# Reading substitutions in a nanobody against EngB

The target is the probable GTP-binding protein EngB from Gammaproteobacteria: MSQYPKAKFIQSANNSDQFVRDIGAEVCFVGRSNSGKSSAINVIVNRRQFARTSKTPGRTQLVNFFELEENKRLVDLPGYGFALVSNSKKKHWGQILTHYFENRKSLHGVFMIIDIRRGLSEYDLDMLSISKFQKIPVHILMTKSDKLKRGEAKKRLLVLKSELEKSITVQLFSSLNREGLDEARMTLDGLLREEIKQKT

The starting binder is a 118-residue nanobody: QVQLVESGGGLVQAGGSLRLSCAASGSISGLEDMGWYRQAPGKERELVAAIDTFDGSTYYADSVKGRFTISRDNAKNTVYLQMNSLKPEDTAVYYCAANKSLLSENYWGQGTQVTVSS

Computed backbone of the complex, before any changes:
Amino acid sequence: MSQYPKAKFIQSANNSDQFVRDIGAEVCFVGRSNSGKSSAINVIVNRRQFARTSKTPGRTQLVNFFELEENKRLVDLPGYGFALVSNSKKKHWGQILTHYFENRKSLHGVFMIIDIRRGLSEYDLDMLSISKFQKIPVHILMTKSDKLKRGEAKKRLLVLKSELEKSITVQLFSSLNREGLDEARMTLDGLLREEIKQKT
Amino acid sequence: QVQLVESGGGLVQAGGSLRLSCAASGSISGLEDMGWYRQAPGKERELVAAIDTFDGSTYYADSVKGRFTISRDNAKNTVYLQMNSLKPEDTAVYYCAANKSLLSENYWGQGTQVTVSS
Repeated sequence: MSQYPKAKFIQSANNSDQFVRDIGAEVCFVGRSNSGKSSAINVIVNRRQFARTSKTPGRTQLVNFFELEENKRLVDLPGYGFALVSNSKKKHWGQILTHYFENRKSLHGVFMIIDIRRGLSEYDLDMLSISKFQKIPVHILMTKSDKLKRGEAKKRLLVLKSELEKSITVQLFSSLNREGLDEARMTLDGLLREEIKQKT
Repeated sequence: QVQLVESGGGLVQAGGSLRLSCAASGSISGLEDMGWYRQAPGKERELVAAIDTFDGSTYYADSVKGRFTISRDNAKNTVYLQMNSLKPEDTAVYYCAANKSLLSENYWGQGTQVTVSS
């Protein structure tokens, strides 16, 4: 139901001049490297290798734009792991992120991907602060839930919900066994089709 | 504040080995990544190797992959760089780095000189 059979890659951007035209609606995906972000994207969209996995900091820091349907996009932001990349690349990544979140009018929400075993990293907290300041909705996927027993995974979900503002939504997710896939697709679809009246 | 103290640099013949150490102290709670940069004269400082402080995932620059190994002793909050099969091109000041935040600067050590003679 929430799969996107016409999904296709549009382009990569190395700077804001290369962003896709800012019309319609989009949801960006963020997460620390190795959080399972690329795997989650591929499962949600029902495509193999739709989003590329990269574990090499400083190698390629591209923003990848995918069209899910006409004027509805998924934006794969560079993973924010190993922020020890070169000073110039760290500065460049920060400028792209800042420009994107501050100026992107079609950005309707953020899917934040975290590994359930790690929980929220300091980098994730920084991203939450940016999203709150810009009043952009955040939906958290606690990935790799299959790595924990069901009771422990549910306990971690409830603890995280209790620590976050009620406006932030959270769910369990597993790319391996597809847990939470329908919920994730419904949330993504809702953000992409939601009429923007007031985001306050 | 985070303080990083490096040791283990020196002069070595090409083909030799050195082991660098970096001990972290101070407000080290919440460090996300630690690693090593190097800077040769007239060149930009470049990332050589990094390690995720939670799951131990590693990164290596292409120029050192297969020759250098980064590791961490969590109990001592110390990161090591084992450098094998050293080449004259590896000559540089090596800096330990650590990071807590996407948008703030790294914490840096003082640097330790590594010189590889041919």

The site combines loop residues, including Arg32, Pro57, Arg117 and Arg118, with helical residues such as Tyr80, Leu84, Lys90, Tyr123, Asp126 and Met127. Every structure and binding outcome here is computed, not measured.

Numbering runs sequentially along each chain, without antibody conventions. Substitutions are always in the binder, and each mutant is built from and compared with the best design so far.

## 1. G30V and S101K

Problem: Gly30 in CDR1 grazes target Glu122, and Ser101 in CDR3 hydrogen-bonds to target Asp126. What do valine and lysine do here?

Solution: Predicted affinity decreases sharply. Lys101 forms a salt bridge with Asp126 and Val30 still only grazes Glu122, but binder Asn99 and Leu103 lose their packing. The added bulk may displace CDR3.

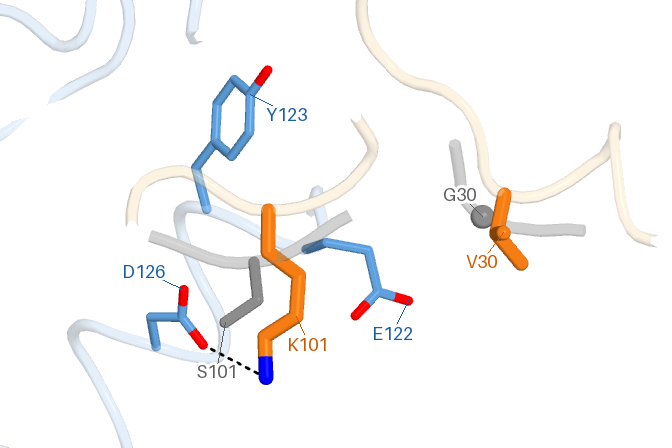
S101K and G30V near Glu122, Tyr123 and Asp126, with old side chains gray, new ones orange and target residues blue. The close-ups each come from a single predicted structure, whose polar contacts are dashed; only those that persist from model to model count as bonds in the text.

## 2. E32D

Problem: Glu32 in CDR1 pairs with target Arg32 and Arg118 and lies against Ser121, Glu122 and Tyr123. What follows from shortening it?

Solution: The modelled interface deteriorates greatly. Asp32 holds only target Arg32, suggesting that the charge needs glutamate's reach.

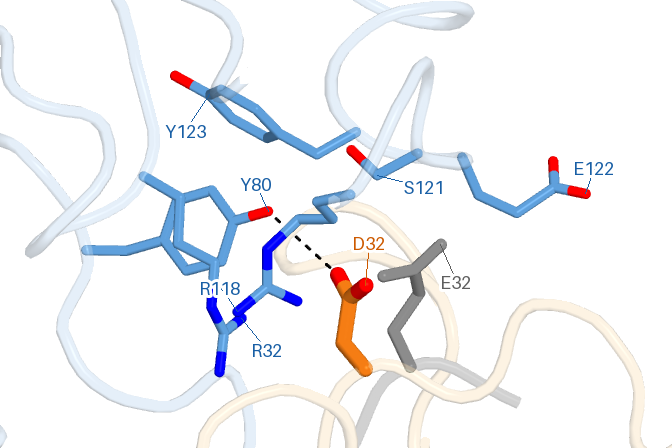
E32D beside target Arg32, Arg118 and Tyr123.

## 3. E32D and F54Y

Problem: Phe54 in CDR2 rests on target Arg117 and Arg118. What if it gains a hydroxyl while the arginine-bridging Glu32 is shortened?

Solution: Predicted affinity again decreases steeply, and the binder cannot be placed reliably. E32D is costly alone, so tyrosine's effect is unknown.

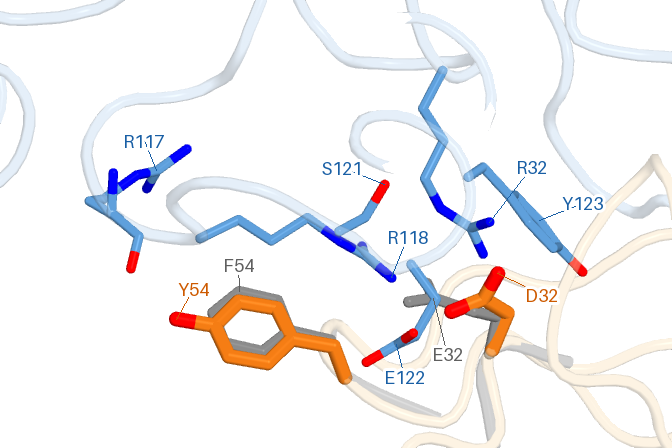
E32D and F54Y overlaid on the earlier pose, near target Arg32, Arg117 and Arg118.

## 4. N99I and L103F

Problem: In CDR3, Asn99 touches target Leu84, and Leu103 touches target Ile130. How do isoleucine and phenylalanine fare?

Solution: The modelled interface improves, and both are carried forward. Ile99 contacts Leu84 and Tyr123, while Phe103 lies against target Gly94, Leu97 and Asp126. Broader nonpolar packing probably helps, though neither substitution is tested alone.

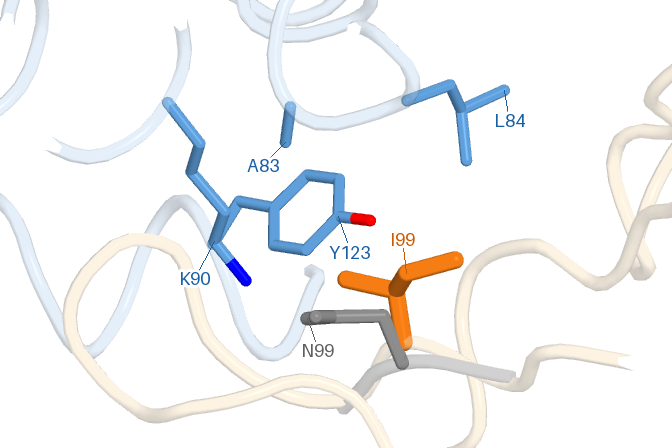
N99I near target Leu84 and Tyr123.

## 5. D33Q and A50D

Problem: Asp33 in CDR1 pairs with target Arg32 and hydrogen-bonds to Tyr123; Ala50 in CDR2 touches target Leu84. What happens when the charge moves from position 33 to 50?

Solution: Predicted affinity decreases. Gln33 keeps the Tyr123 bond and reaches target Gly81, and Asp50 bonds to Leu84's backbone. These gains apparently cannot offset a lost salt bridge and a charge beside nonpolar residues.

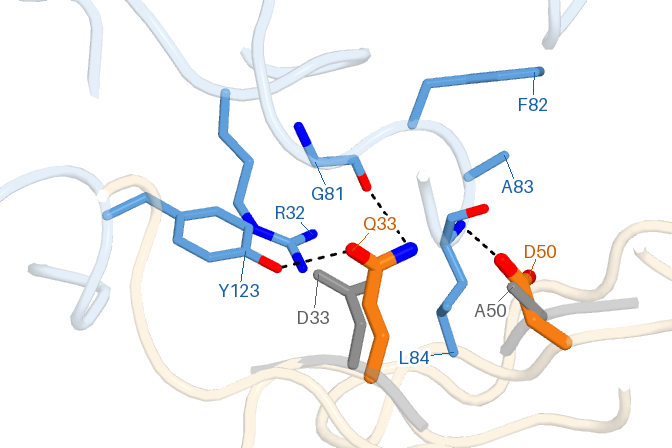
D33Q and A50D near target Arg32, Gly81 and Leu84.

## 6. A50M, I99V and L102F

Problem: Ala50 and Ile99 touch target Leu84. Leu102 in CDR3 nestles among target Tyr80, Trp93, Tyr123 and Met127, its backbone bonded to Asp126. What does resizing all three do?

Solution: The modelled interface deteriorates badly. Met50 and Val99 make little contact, and Phe102 reaches target Gly94 and Leu97 but loses Asp126 and Met127. Shape seems to matter beyond hydrophobicity.

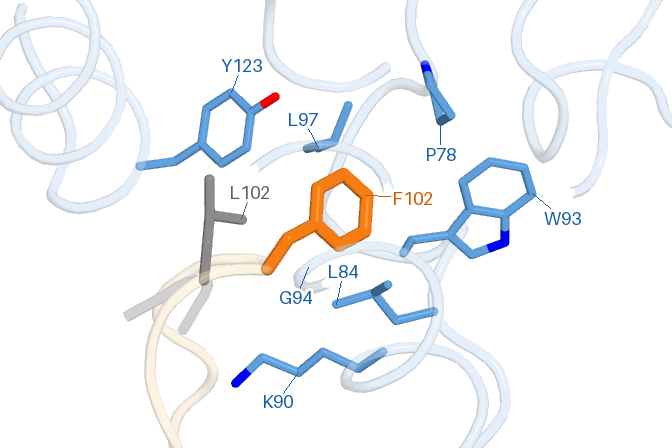
L102F among target Trp93, Leu97 and Tyr123.

## 7. A50Y and I99F

Problem: Ala50 and Ile99 both meet target Leu84, and Ile99 also meets Tyr123. What if both become aromatic?

Solution: Predicted affinity decreases. Tyr50 adds target Pro57, but Phe99 trades Tyr123 for Ala83, and binder Leu47 loses Leu84. Two rings may crowd this patch.

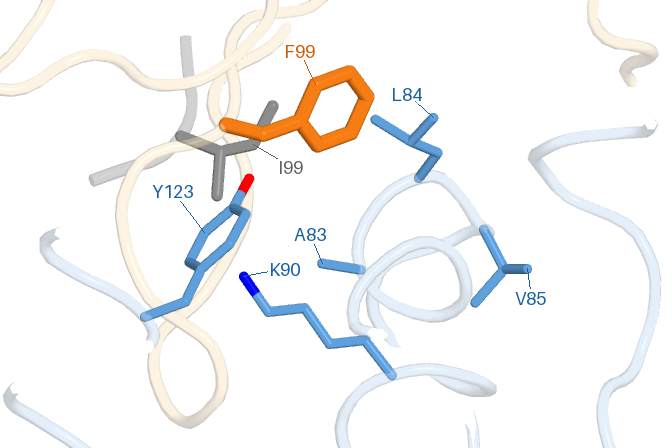
I99F near target Ala83, Leu84 and Tyr123.

## 8. D52L, S101Q and L102Y

Problem: Asp52 in CDR2 pairs with target Arg32 and Arg118, Ser101 bonds to target Lys90 and Asp126, and Leu102 fills the hollow by target Tyr80. How does this triple mutant compare?

Solution: The modelled interface deteriorates severely, leaving no dependable pose. Losing Asp52's charge and enlarging two CDR3 residues could each contribute.

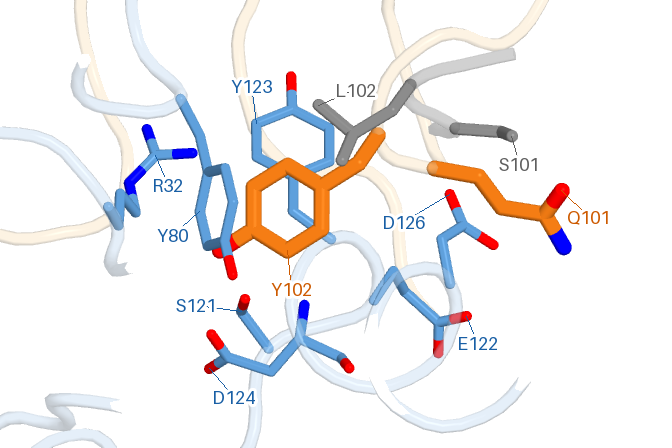
L102Y and S101Q overlaid on the earlier pose, near target Tyr80, Tyr123 and Asp126.

## 9. L102N

Problem: Leu102 contacts target Tyr80, Trp93, Tyr123 and Met127. How does a similarly sized amide fare?

Solution: Predicted affinity decreases drastically, and the binder's placement becomes uncertain. A polar amide probably suits these hydrophobic neighbours poorly.

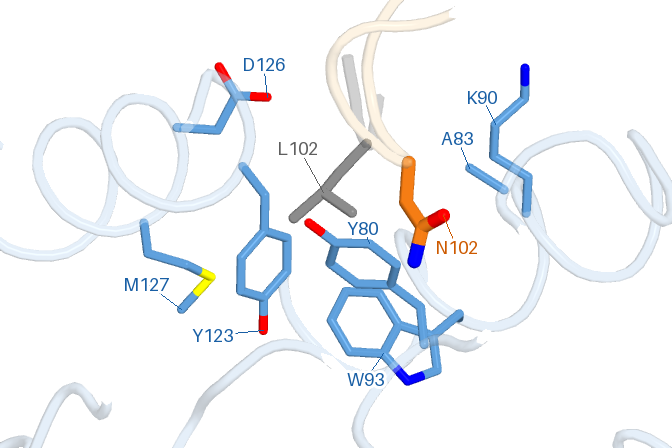
L102N near target Tyr80, Trp93 and Met127.

## 10. I28T

Problem: Ile28 in CDR1 has no stable contact with the target. What does threonine change?

Solution: The modelled interface improves, and I28T is kept. Thr28 makes no stable contact either. Elsewhere, binder Tyr59 gains target Thr56 and Phe103 exchanges target Leu97 for Met127, while two hydrogen bonds disappear. These contacts do not clearly explain the gain.

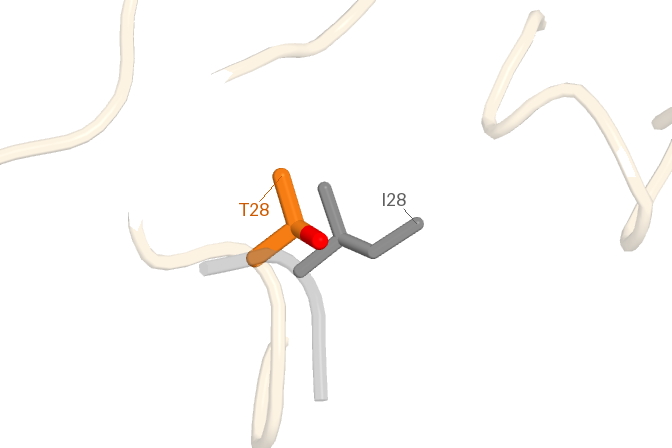
I28T, with no target residue close enough to draw.

## 11. E105D

Problem: Glu105 in CDR3 only brushes target Lys90. What happens with a shorter acid?

Solution: Predicted affinity is essentially unchanged, and Glu105 stays. Asp105 merely brushes target Lys90 and Lys91, so length probably matters little at this edge.

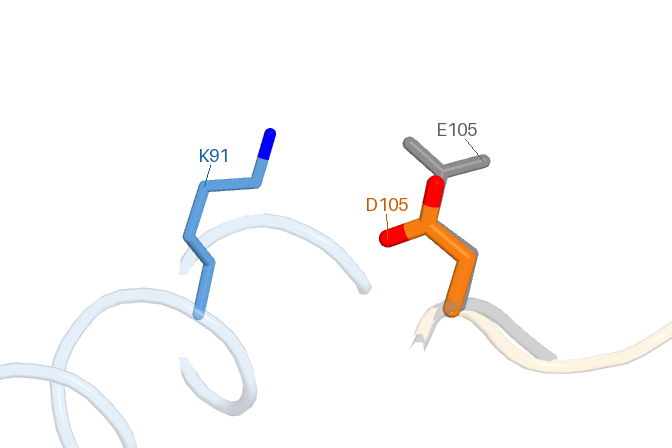
E105D near target Lys91.

## 12. L31I, Y59I and S104T

Problem: Leu31 in CDR1 has no lasting contact, Tyr59 in CDR2 rests on target Thr56 and Pro57, and Ser104 in CDR3 bonds through its backbone to target Lys90. What do three beta-branched residues do?

Solution: Predicted affinity increases, and all three join the best design so far. Ile59 contacts Pro57 and Leu84, Thr104 keeps the backbone bond, and Ile31 stays uninvolved. Framework Glu44 gains a bond to target Ser88. The new packing may help, but credit cannot be divided.

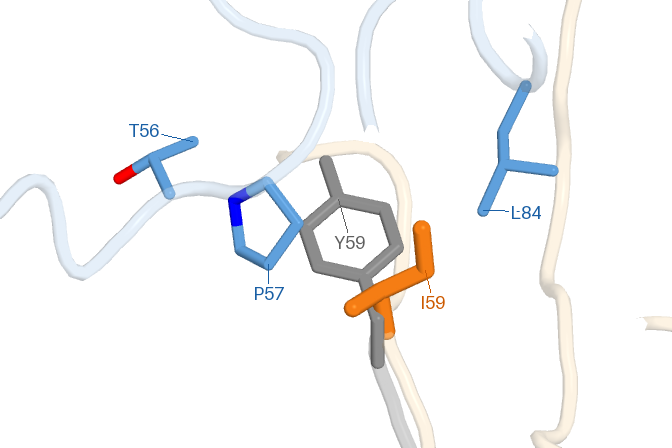
Y59I near target Thr56, Pro57 and Leu84.

## 13. D52N and F103P

Problem: Asp52 bridges target Arg32 and Arg118, while Phe103 covers target Gly94, Asp126 and Met127. What results from asparagine and proline?

Solution: The modelled interface deteriorates sharply, with no trustworthy pose. Asparagine removes the charge, and proline removes the aromatic ring and constrains the backbone; either could be responsible.

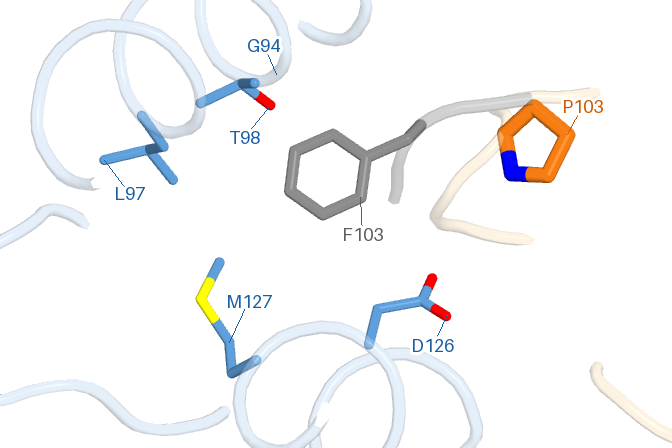
F103P near target Gly94, Asp126 and Met127.

## 14. L102W

Problem: Leu102 now touches target Tyr80, Phe82, Tyr123 and Met127 and bonds to Asp126. What does tryptophan do here?

Solution: Predicted affinity decreases greatly. Trp102 reaches target Trp93 and Leu97 but gives up Phe82, Met127 and the backbone bond. The ring is probably too large to sit as leucine does.

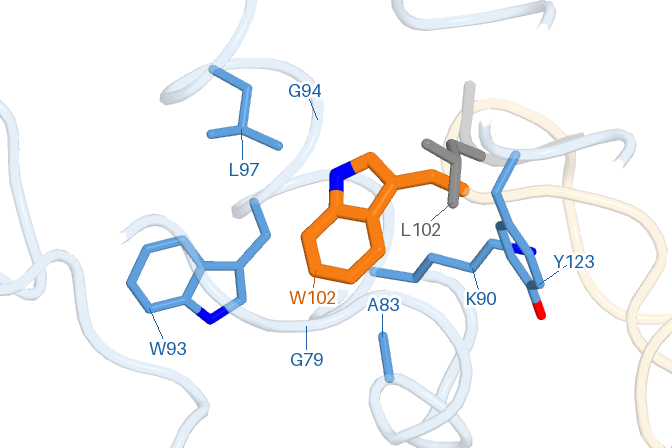
L102W among target Trp93, Leu97 and Tyr123.

## 15. G30P and L102S

Problem: Gly30 skims target Glu122, and Leu102 occupies the hydrophobic hollow. How do proline and serine compare?

Solution: The modelled interface deteriorates heavily. The binder shifts, Pro30 makes no stable contact, and Ser102 touches only target Lys90. Vacating the hollow is a likely cause, though proline may contribute.

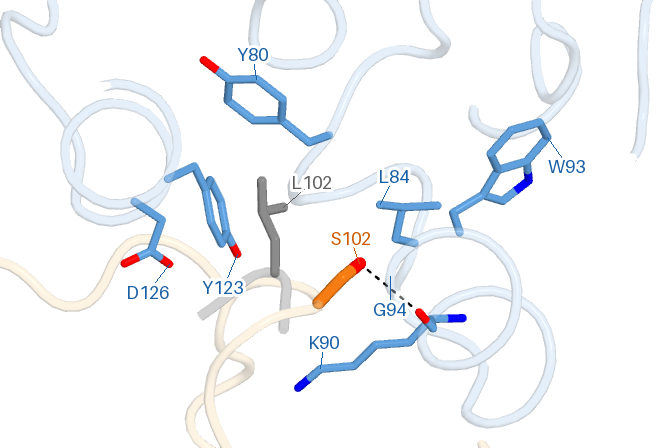
L102S near target Tyr80, Lys90 and Tyr123.

## 16. I59Q and S101R

Problem: Ile59 contacts target Pro57 and Leu84, and Ser101 bonds to target Lys90 and Asp126. What follows from glutamine and arginine?

Solution: Predicted affinity decreases steeply. Arg101 forms a salt bridge with Asp126, but binder positions 37, 59 and 99 all lose packing against Leu84. As with Lys101, the new ion pair apparently cannot repay lost packing.

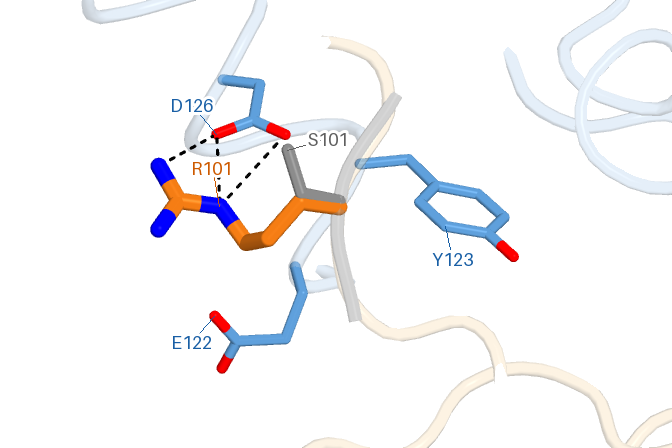
S101R near target Glu122, Tyr123 and Asp126.

## 17. I59D and F103M

Problem: Ile59 meets target Pro57 and Leu84; Phe103 meets target Gly94, Asp126 and Met127. What about an acid and a flexible chain?

Solution: The modelled interface deteriorates. Asp59 only skims Pro57, and Met103 retains just Gly94. Reduced packing at both positions plausibly explains it.

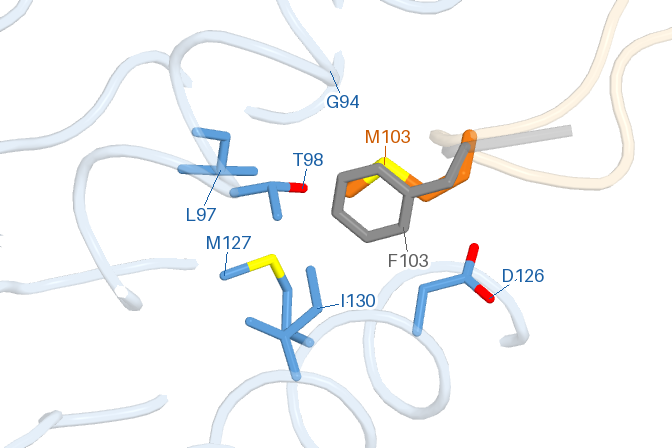
F103M near target Gly94, Asp126 and Met127.

## 18. D52A, F54I and L102I

Problem: Asp52 and Phe54 engage the target's arginines, and Leu102 sits by target Tyr80. How does this all-aliphatic set fare?

Solution: Predicted affinity decreases sharply. The binder shifts, Ala52 forms no salt bridges, Ile54 loses Arg117, and binder Glu32 loses Arg118. Ile102 keeps most of leucine's contacts, which points toward the arginine patch without proving it responsible.

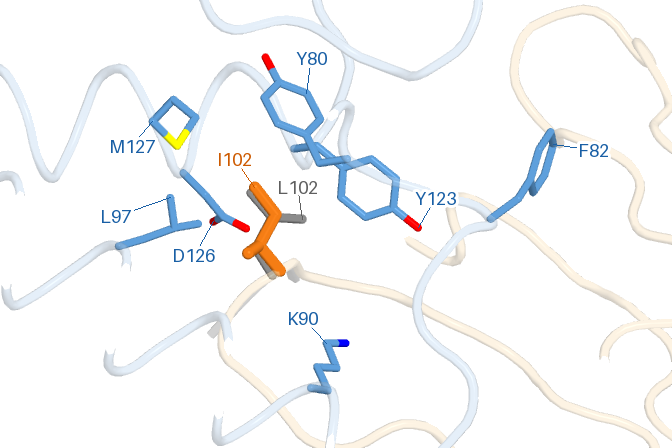
L102I among target Tyr80, Tyr123 and Met127.

## The final design

The best design overall is mutant 12, which carries I28T, L31I, Y59I, N99I, L103F and S104T. Its predicted affinity is far above the starting binder's, and its interface is modelled with confidence.

Its sequence is: QVQLVESGGGLVQAGGSLRLSCAASGSTSGIEDMGWYRQAPGKERELVAAIDTFDGSTIYADSVKGRFTISRDNAKNTVYLQMNSLKPEDTAVYYCAAIKSLFTENYWGQGTQVTVSS

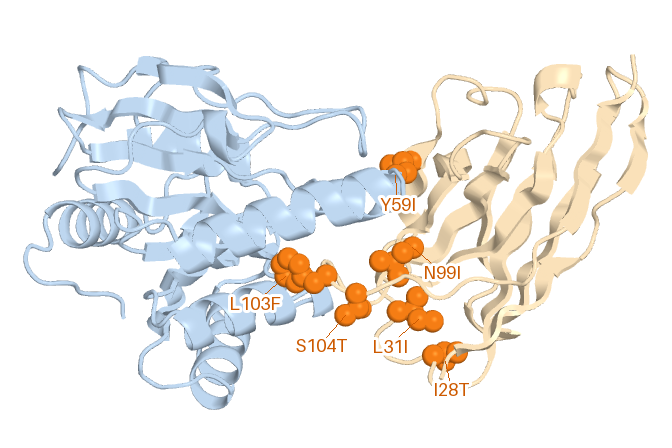
The final complex, with the target pale blue, the binder pale orange and substituted side chains as orange spheres.

## What this target wants

The predictions favor acids at binder positions 32, 33 and 52, facing target Arg32 and Arg118, with glutamate's length at 32 and Phe54 against the neighbouring arginines. They favor leucine at 102, among target Tyr80, Phe82, Tyr123 and Met127, where both asparagine and tryptophan are costly on their own.

With less certainty, because these substitutions came in groups, they favor isoleucine at 59 and 99 around target Leu84, phenylalanine at 103, and small residues at 50 and 101. Binder positions 101 and 104 also supply backbone bonds to target Lys90. Threonine at 28 helps for unclear reasons.

The predictions disfavor shortening Glu32, neutralizing the acids, crowding Leu84 or surrounding it with polar side chains, and gaining a salt bridge to Asp126 at the expense of packing.